# Interface edits in a minibinder against an archaeal formylmethanofuran dehydrogenase subunit E domain

The target is an archaeal protein containing a formylmethanofuran dehydrogenase subunit E domain, and the sequence used may cover only part of it. The binding site is formed mainly by β-strands, with some loop and helical residues.

Target sequence: MSVKMKSIDINELNIDELIEKGIAFHGHLGPFLVVGIKMGIIALKELNSSGYSDMSVLVETGTTPPISCLTDGIQVSTGCTLGKGNIKVITNKKPKAVFTREGKTLAIELKSEILRKIQKSGAVEESAGRIAKMTDEELFNAKVIFNSKREEEGE

Starting binder, 65 residues: QLSSKFMKEQADMLRRLIRKYAKNDKDADEFERILENFESEEEFYDVFEVIFSYLVDKAFNKDSQ

The two are predicted to dock like this:
């Protein structure tokens, strides 16, 4: 059964707008919400995905806050949702997610030093604001761990 | 048995990682055989999680050896 699905234009993504949507959905501003939003943005761009149904996500956080809150951030930025069945949480308590589209698999994890800084901070909204302003390279290790085009062609 | 498109896609993704990052073809064959022997979606993800975490760690830390 086919439905008309929206498409995310990766050239028009606005992190401030996504954070506001995230707060509305999640109920407050926290650093892991922003981490998840940023992971999703990276994944949309790297996989050239239109979001919503055009990507699959495995999140390794488990369901115990605060780390699990990044799952909400991923849902907000990518449109992959529990209800659509294209995001799943597994129980590893790691701030890490794996994104797959059309034979390309991207793994993203929050750097350990950033995780430790978030955990030591008592100022949740200030921590989120800091995360929002940091570069992807400062925050994440990201790696394409499989790409069928390169594996098949040797390029 | 896999009951959803998502589960089938994740199994296919994991089989690709198995072939790329397993130590040898013998280990790869063993991992694939394990993945094919489950009775429920819950059991599938338990097995999947173990193999997946191992292979993703190898993929991230390949240069550490």
């Amino acid at each position: 059964m086919s439905v008309k699905m929206k498409s995310i234009d990766i050239n028009e993504l606005n992190i401030d707008e996504l954070i506001e949507k995230g707060i509305a959905f999640h109920g407050h501003l926290g650093p892991f919400l922003v981490v998840g939003i940023k992971m999703g943005i990276i994944a949309l761009k790297e996989l050239n995905s239109s979001g919503y149904s055009d990507m699959s996500v495995l999140v390794e956080t488990g369901t115990t806050p605060p780390i699990s809150c990044l799952t909400d951030g991923i849902q907000v930025s990518t449109g992959c949702t529990l209800g659509k069945g294209n995001i799943k949480v597994i129980t590893n308590k790691k701030p890490k997610a794996v994104f797959t589209r059309e034979g390309k698999t991207l793994a993203i994890e929050l750097k350990s030093e950033i995780l430790r800084k978030i955990q030591k901070s008592g100022a949740v909204e200030e921590s989120a604001g800091r995360i929002a302003k940091m570069t992807d390279e400062e925050l994440f290790n990201a790696k394409v761990i499989f790409n069928s085009k390169r594996e098949e062609e040797g390029e | 048995q896999l009951s959803s498109k998502f589960m089938k896609e994740q199994a296919d993704m994991l089989r690709r990682l198995i072939r790329k990052y397993a130590k040898n073809d013998k280990d790869a064959d063993e991992f694939e055989r394990i993945l094919e022997n489950f009775e429920s979606e819950e059991e599938f993800y338990d097995v999947f999680e173990v193999i997946f975490s191992y292979l993703v760690d190898k993929a991230f830390n390949k240069d550490s050896q």

The binder meets the site through helices 1 and 3. All structures and effects on binding described here are computed predictions, not measurements.

## Trial 1

Together, Arg16His, Glu36Lys and Glu49Leu are predicted to be very unfavorable for binding. In the starting design, Arg16 on helix 1 rests against target Phe146, Glu49 on helix 3 lies against target Ile90, and Glu36 on helix 2 makes no lasting contact. The variant cannot be placed reliably, and the edits' effects cannot be separated here.

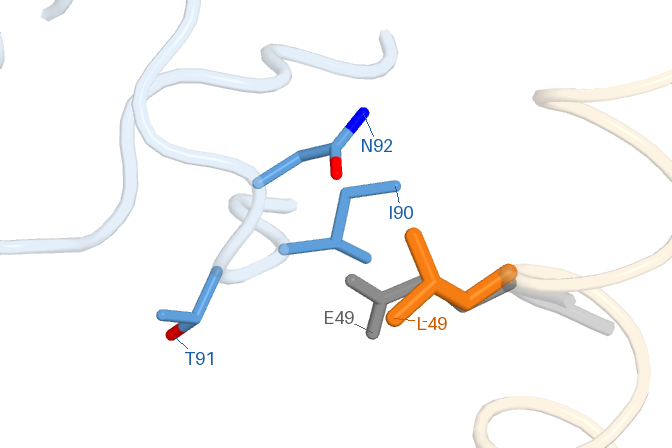
Glu49Leu near target Ile90, Thr91 and Asn92, with the old side chain gray, the new one orange and target residues blue. In every panel, a dashed line is a polar contact in that particular model; the text goes by what most predictions agree on, which may be fewer bonds.

## Trial 2

Relative to the starting design, the Arg16Met and Phe60Leu variant is predicted to bind better. Met16 keeps the contact with target Phe146 without arginine's charge. On helix 3, the smaller Leu60 retains target Ala107 and Glu109 but gives up Asn141 and Lys143. Binder Ser53 also gains a hydrogen bond to target Glu60. Either edit could be responsible, and both are carried forward.

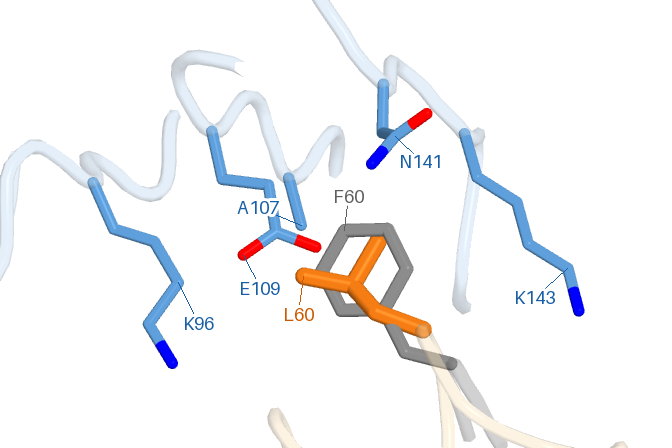
Phe60Leu beside target Ala107, Glu109, Asn141 and Lys143.

## Trial 3

For Met13Asn, Met16Asn and Ser53Ala combined, the computed verdict is beneficial, and all three are kept. Met13 on helix 1 only grazes target Leu58, Thr100 and Thr105, whereas Asn13 hydrogen-bonds to both threonines, suggesting that an amide suits their hydroxyls. Asn16 still lies against target Phe146.

The gain comes despite losses on helix 3. Ala53 cannot make serine's hydrogen bonds to target Glu60 and Asn92. Binder Phe52 and Leu60 part from target Glu60 and Glu109, respectively, and binder Asp57 loses a salt bridge to target Lys94.

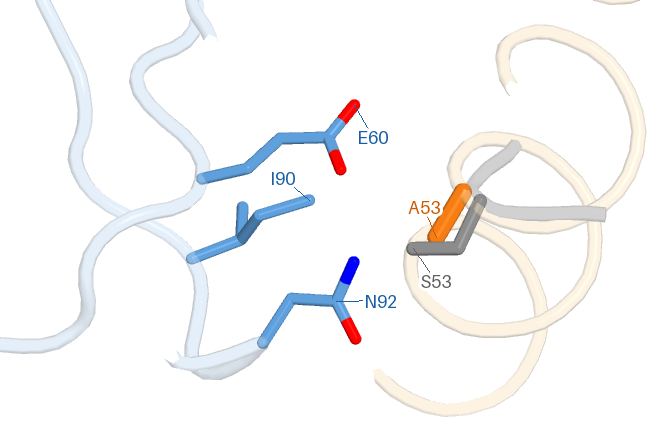
Ser53Ala beside target Glu60, Ile90 and Asn92.

## Trial 4

With Glu49Leu alone swapped in, the design becomes a much weaker binder in the model, with no dependable pose. Leucine might seem a natural partner for target Ile90, so the original contact does not explain the loss. Glutamate may be preferred because it offers both carbons for packing and a charged tip for solvent. This edit could also account for trial 1.

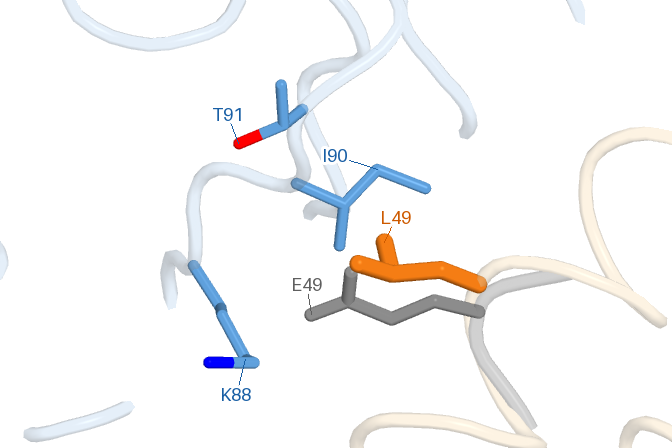
Glu49Leu overlaid on the earlier pose, near target Lys88, Ile90 and Thr91.

## Trial 5

The Phe52Leu variant's predicted affinity sinks far below that of the best design so far. Leu52 on helix 3 touches target Leu58 and Val98, as phenylalanine does. Binder Glu49 gains contact with target Thr91, but binder Asn13 loses its hydrogen bond to target Thr100, and binder Val56 leaves target Val98. The smaller side chain may unsettle neighboring contacts in this background.

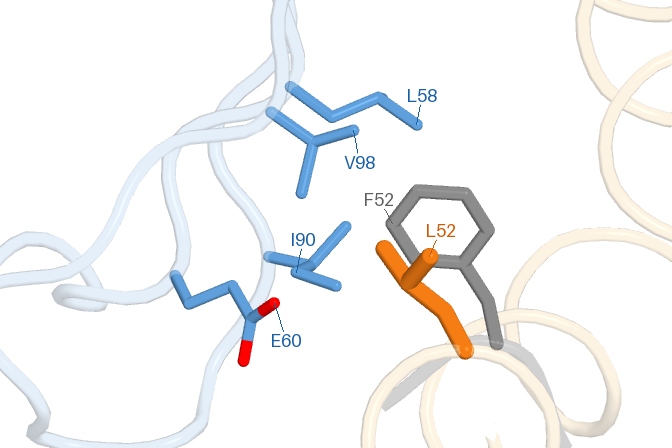
Phe52Leu among target Leu58, Glu60, Ile90 and Val98.

## Trial 6

Tyr45Gln, Ala53Glu and Leu60Met, all on helix 3, are together predicted to be about neutral for binding and are not kept. Gln45 retains little of tyrosine's packing against target Lys88. Glu53 contacts target Asn92 and, along with binder Asp57, forms a salt bridge to target Lys94, but it sits near the like charge of target Glu60. Met60 keeps target Ala107 while trading Lys96 for Asn141. Gains and losses may cancel.

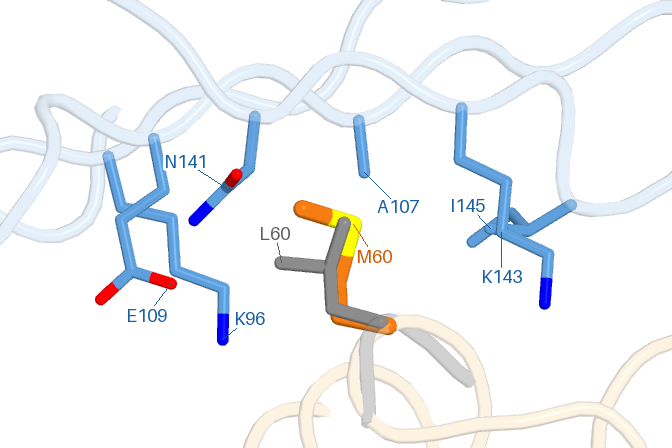
Leu60Met near target Lys96, Ala107, Glu109 and Asn141.

## Trial 7

Compared with the best design so far, the Phe6Trp, Val56Ala and Ala59Val variant is expected to bind far worse, and its placement is uncertain. Phe6 on helix 1 normally nestles among target Ser56, Leu58, Asn86 and Lys88. On helix 3, Val56 touches target Val98, while Ala59 touches target Ile145 and makes a backbone hydrogen bond to target Lys143. Crowding at binder positions 6 or 59, or a gap at 56, could each contribute.

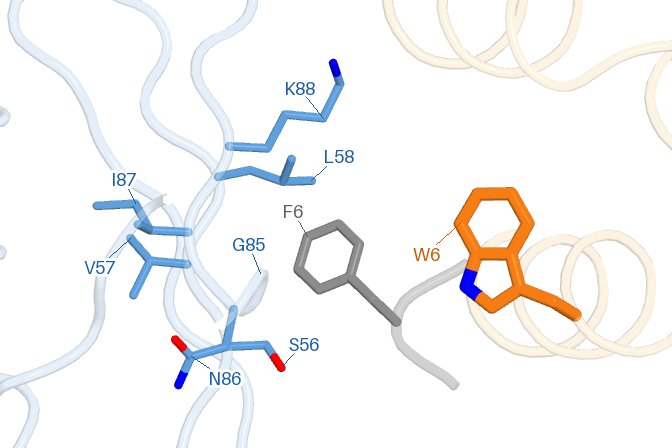
Phe6Trp overlaid on the earlier pose, near target Ser56, Leu58, Asn86 and Lys88.

## Trial 8

The modelled verdict on Tyr45Phe, Phe52Tyr and Ala59Met is strongly detrimental, with no reliable complex emerging. The edits remove a hydroxyl beside target Lys88, add one near the nonpolar target Leu58 and Val98, and lengthen the side chain against target Ile145. Burying a hydroxyl or disturbing Ala59's backbone hydrogen bond could be costly, but neither is tested alone.

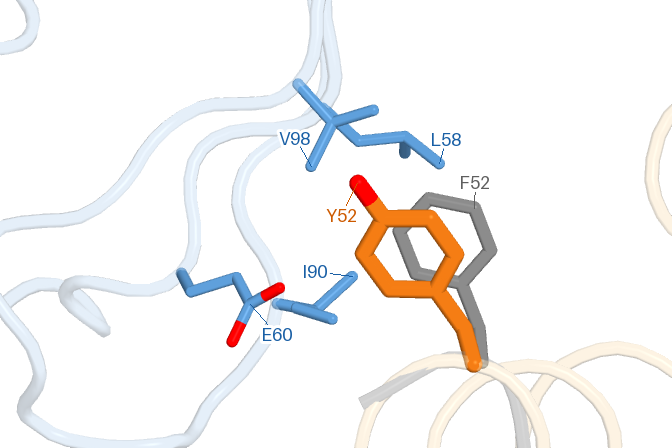
Phe52Tyr overlaid on the earlier pose, near target Leu58, Glu60, Ile90 and Val98.

## Trial 9

Introducing Asp57Ser and Ser64Gln gives a much weaker predicted binder that lacks a well-defined pose. Asp57 on helix 3 forms a salt bridge with target Lys96, which neutral serine cannot do. Ser64 lies in a loop with no persistent target contact, making the lost charge the likelier cause.

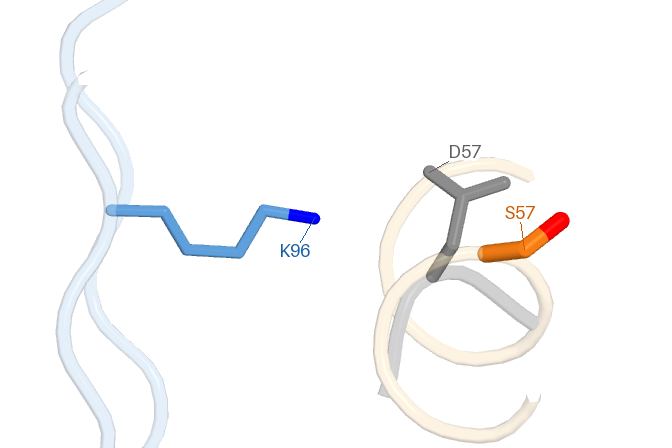
Asp57Ser overlaid on the earlier pose, beside target Lys96.

## Trial 10

With Phe6Asp, Tyr21Thr and Tyr45Asp, computed affinity falls far below that of the best design so far, and the pose is unresolved. Three aromatic rings go at once: Phe6 against target Leu58 and its neighbors, Tyr45 against target Lys88, and Tyr21 on helix 1, which packs against target Ile145 and hydrogen-bonds to its backbone. Short polar side chains probably cannot cover these surfaces, even with Lys88 nearby to attract the aspartates.

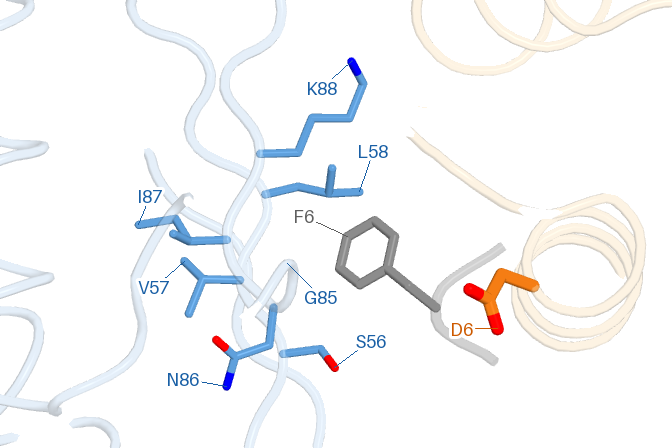
Phe6Asp overlaid on the earlier pose, near target Ser56, Leu58, Asn86 and Lys88.

## Trial 11

The combination of Leu2Lys, Glu9Val and Phe52Met is roughly neutral for predicted binding and is not retained. Loop position 2 makes no stable contact before or after. On helix 1, Val9 exchanges glutamate's hydrogen bond to target Ser56 for packing against target Thr100. Met52 loses target Leu58 and only brushes Val98, while binder Phe6 shifts from target Leu58 toward Val57 and Ile87. The new packing may offset what is lost.

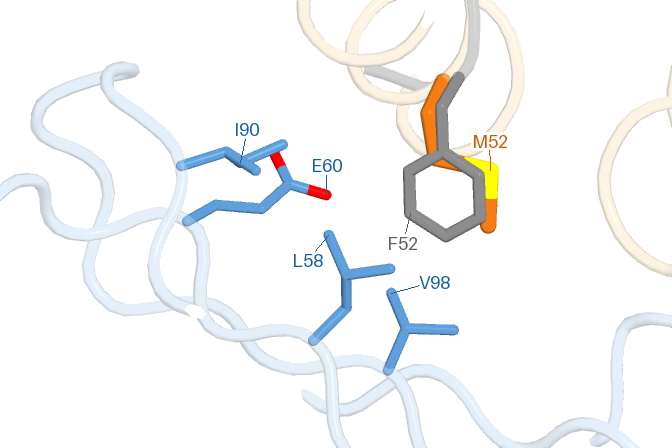
Phe52Met among target Leu58, Glu60, Ile90 and Val98.

## Trial 12

Relative to the best design so far, the Leu2Gln, Lys20Met and Leu60Trp variant is predicted to bind much worse, without a trustworthy pose. Methionine cannot keep the salt bridge between Lys20 on helix 1 and target Glu151. Tryptophan may also be too large where Leu60 meets target Lys96 and Ala107. Leu2, lacking a sustained contact, is a less likely cause.

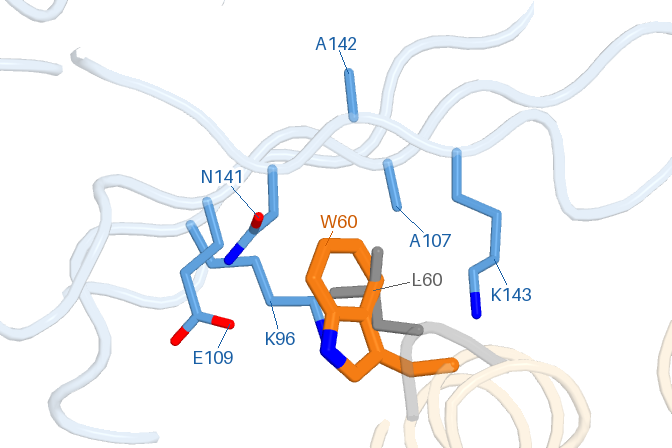
Leu60Trp overlaid on the earlier pose, near target Lys96, Ala107, Glu109 and Lys143.

## Trial 13

Ile34Glu, Phe52Leu and Asn61Tyr are jointly computed to be beneficial, and all three are carried forward. Asn61 on helix 3 has no regular target partner, but the longer Tyr61 hydrogen-bonds to target Glu109 and Asn141 and packs against the latter. Leu52 keeps target Leu58 but not Val98, and binder Asn13 loses its bond to target Thr100. Position 34 on helix 2 stays out of the interface.

Since Phe52Leu alone is predicted to be harmful in trial 5, its companions appear to compensate. Tyr61 is the obvious candidate, although an indirect effect of Glu34 is not excluded.

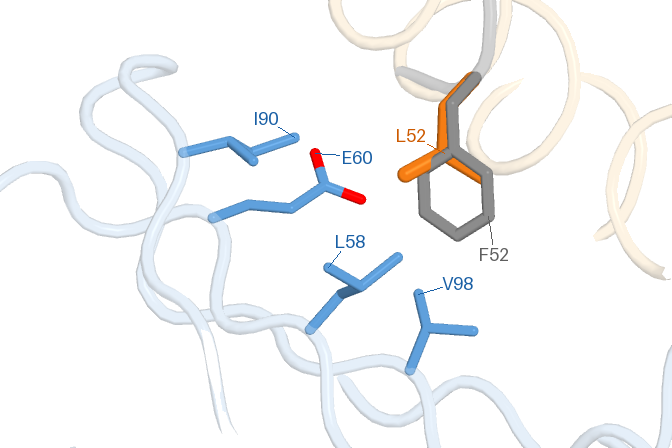
Phe52Leu among target Leu58, Glu60, Ile90 and Val98.

## Trial 14

Swapping in Asp57Ser by itself leaves a far weaker binder in the model, with no settled pose. In the current design's structure, Asp57 lies near the like charge of target Glu109, so that contact does not explain the loss. Its salt bridge to target Lys96, seen in earlier structures, may matter more than the repulsion, which would also fit trial 9.

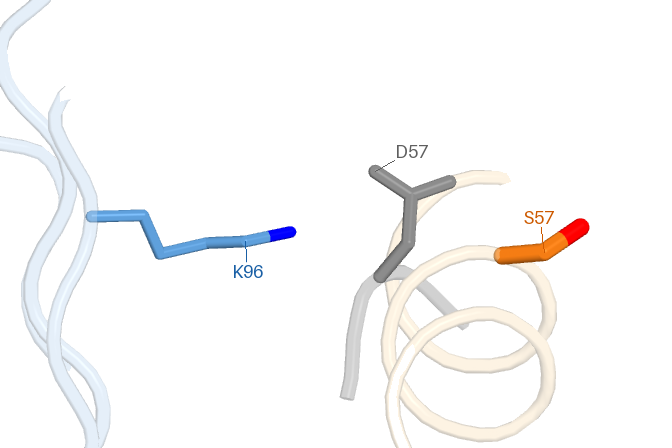
Asp57Ser overlaid on the earlier pose, beside target Lys96.

## Trial 15

The expected affinity of the Asn13Leu and Val56Ser variant drops far below that of the best design so far, and no convincing pose is found. Leucine cannot make Asn13's hydrogen bond to target Thr105. Serine puts a small polar group where Val56 packs against target Val98 and Ile145. Each edit mismatches the chemistry of its partners, so either could contribute.

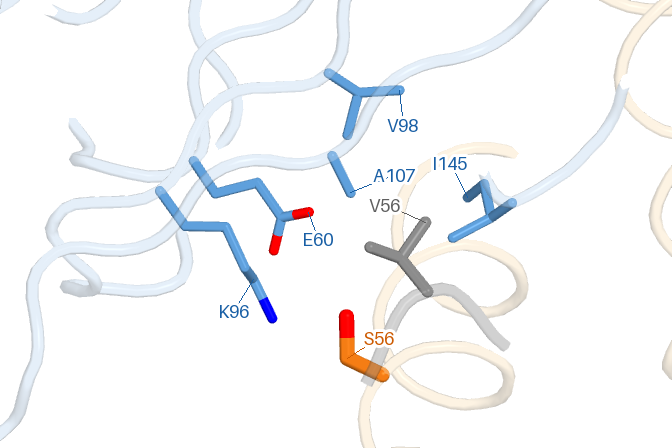
Val56Ser overlaid on the earlier pose, near target Lys96, Val98, Ala107 and Ile145.

## Trial 16

Val56Ser alone is predicted to be highly unfavorable for binding, and the variant cannot be positioned with confidence. This edit is therefore enough to account for trial 15. Target Val98 and Ile145 appear to need a nonpolar partner of sufficient size, consistent with the outcome of the Val56Ala combination in trial 7.

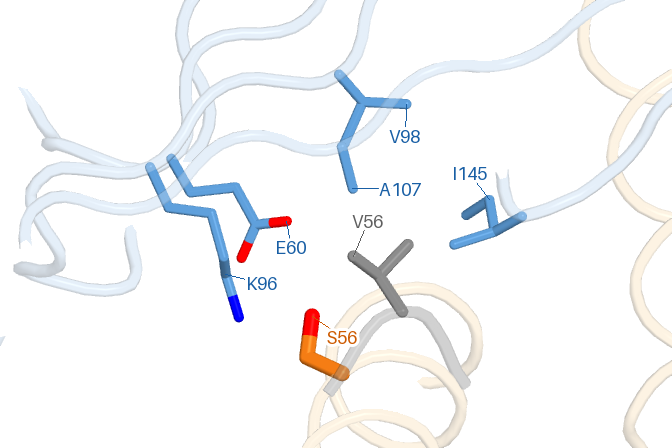
Val56Ser overlaid on the earlier pose, near target Lys96, Val98, Ala107 and Ile145.

## Trial 17

Against the best design so far, the Asn13Leu, Glu49Leu and Val56Ser variant is modelled as binding far worse. The binder shifts on the target. Ser56 leaves target Val98 and Ile145 to hydrogen-bond with Lys96, Leu49 moves from target Ile90 to Leu58 and Lys88, and Leu13 only skims target Thr100 and Thr105. Binder Phe6 loses target Leu58, Asn86 and Lys88. The new contacts apparently do not replace the original packing.

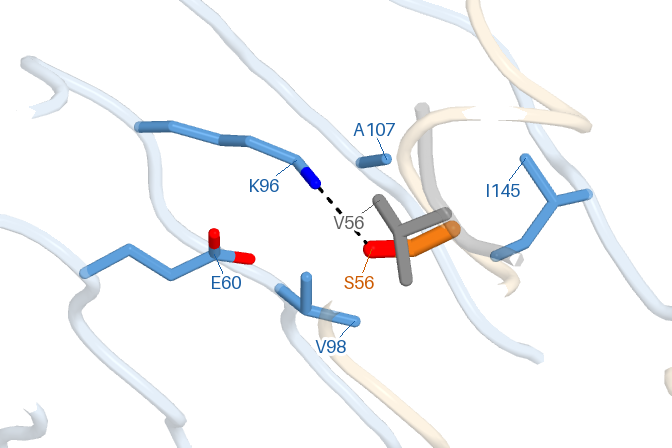
Val56Ser near target Glu60, Lys96, Val98 and Ile145.

## Trial 18

The computed verdict on Tyr45Met is beneficial, and the edit is kept. Both side chains pack against target Lys88, so the contacts do not explain the gain. Flexible methionine may fit the lysine's hydrocarbon stem better than a rigid ring does, while covering it better than the polar glutamine of trial 6.

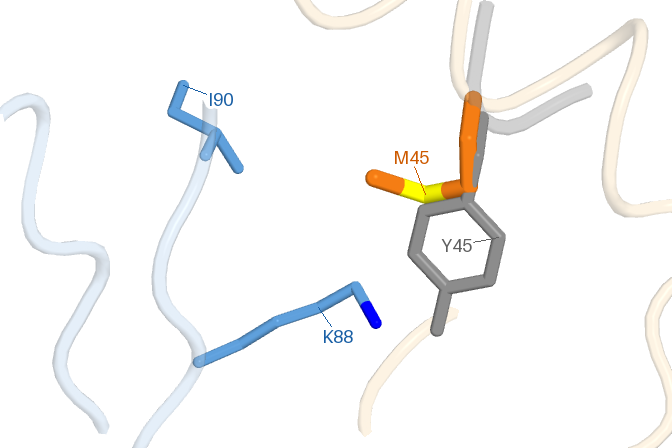
Tyr45Met beside target Lys88 and Ile90.

## Trial 19

Putting in Asn13His and Leu60Tyr yields a much weaker predicted binder with no credible pose. Asn13 here hydrogen-bonds to target Thr100, and histidine may not reproduce that geometry. Leu60 fits against target Ala107, Asn141, Ala142 and Lys143. Phenylalanine occupies this position in the starting design, so any penalty from tyrosine may reflect its hydroxyl or the changed surroundings. Neither edit is isolated.

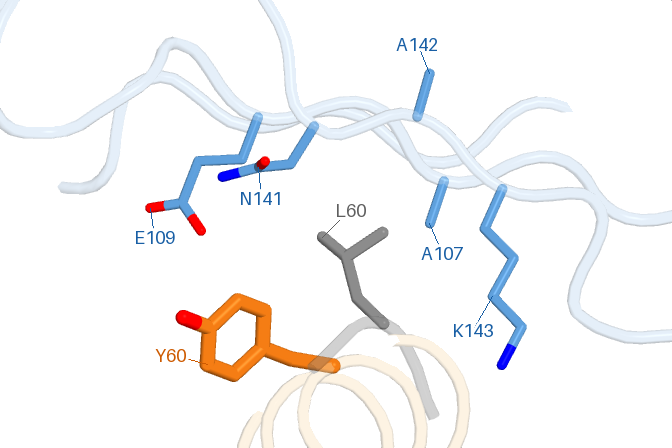
Leu60Tyr overlaid on the earlier pose, near target Ala107, Asn141, Ala142 and Lys143.

## Final design

The best design overall comes from trial 18. It carries Met13Asn, Arg16Asn, Ile34Glu, Tyr45Met, Phe52Leu, Ser53Ala, Phe60Leu and Asn61Tyr. It is predicted to bind far better than the starting design, with a confidently modelled interface.

Final sequence: QLSSKFMKEQADNLRNLIRKYAKNDKDADEFERELENFESEEEFMDVFEVILAYLVDKALYKDSQ

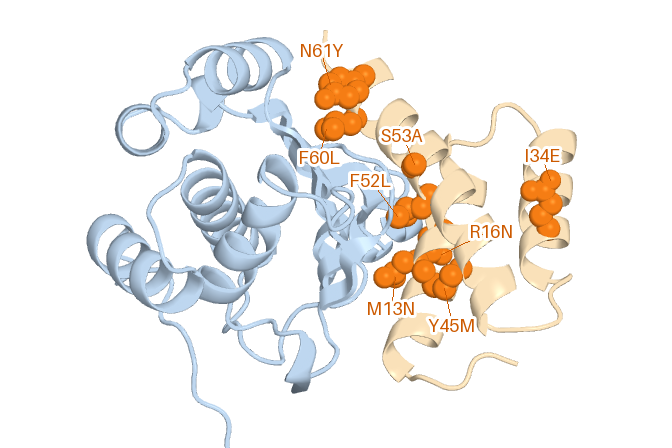
The whole final complex, with the target pale blue, the binder pale orange and side chains that differ from the start as orange spheres.

## What the target wants from a binder

The predictions favor nonpolar packing along the target's strands. Binder Phe6, Phe48 and Leu52 cover target Leu58, Val56 meets target Val98 and Ile145, Met45 lies along target Lys88, and Leu60 sits against target Ala107. Binder Leu17, Tyr21 and the small Ala59 also surround target Ile145, the last two making hydrogen bonds to the target backbone.

Around this packing, the favored designs use matched polar groups: binder Asn13 with target Thr100 or Thr105, Tyr61 with target Glu109 and Asn141, Asp57 with target Lys96, and Lys20 with target Glu151. Binder Glu49 is preferred to leucine beside target Ile90.

Single edits give the firmest evidence, supporting methionine at binder position 45 and arguing against leucine at 49 and serine at 56 or 57. Leucine at 52 is disfavored alone and is retained only alongside Glu34 and Tyr61. The predictions also discourage larger side chains at 59, tryptophan or aspartate at 6, tryptophan or tyrosine at 60, and loss of Lys20 or Tyr21, although these are tested only in combination with other edits.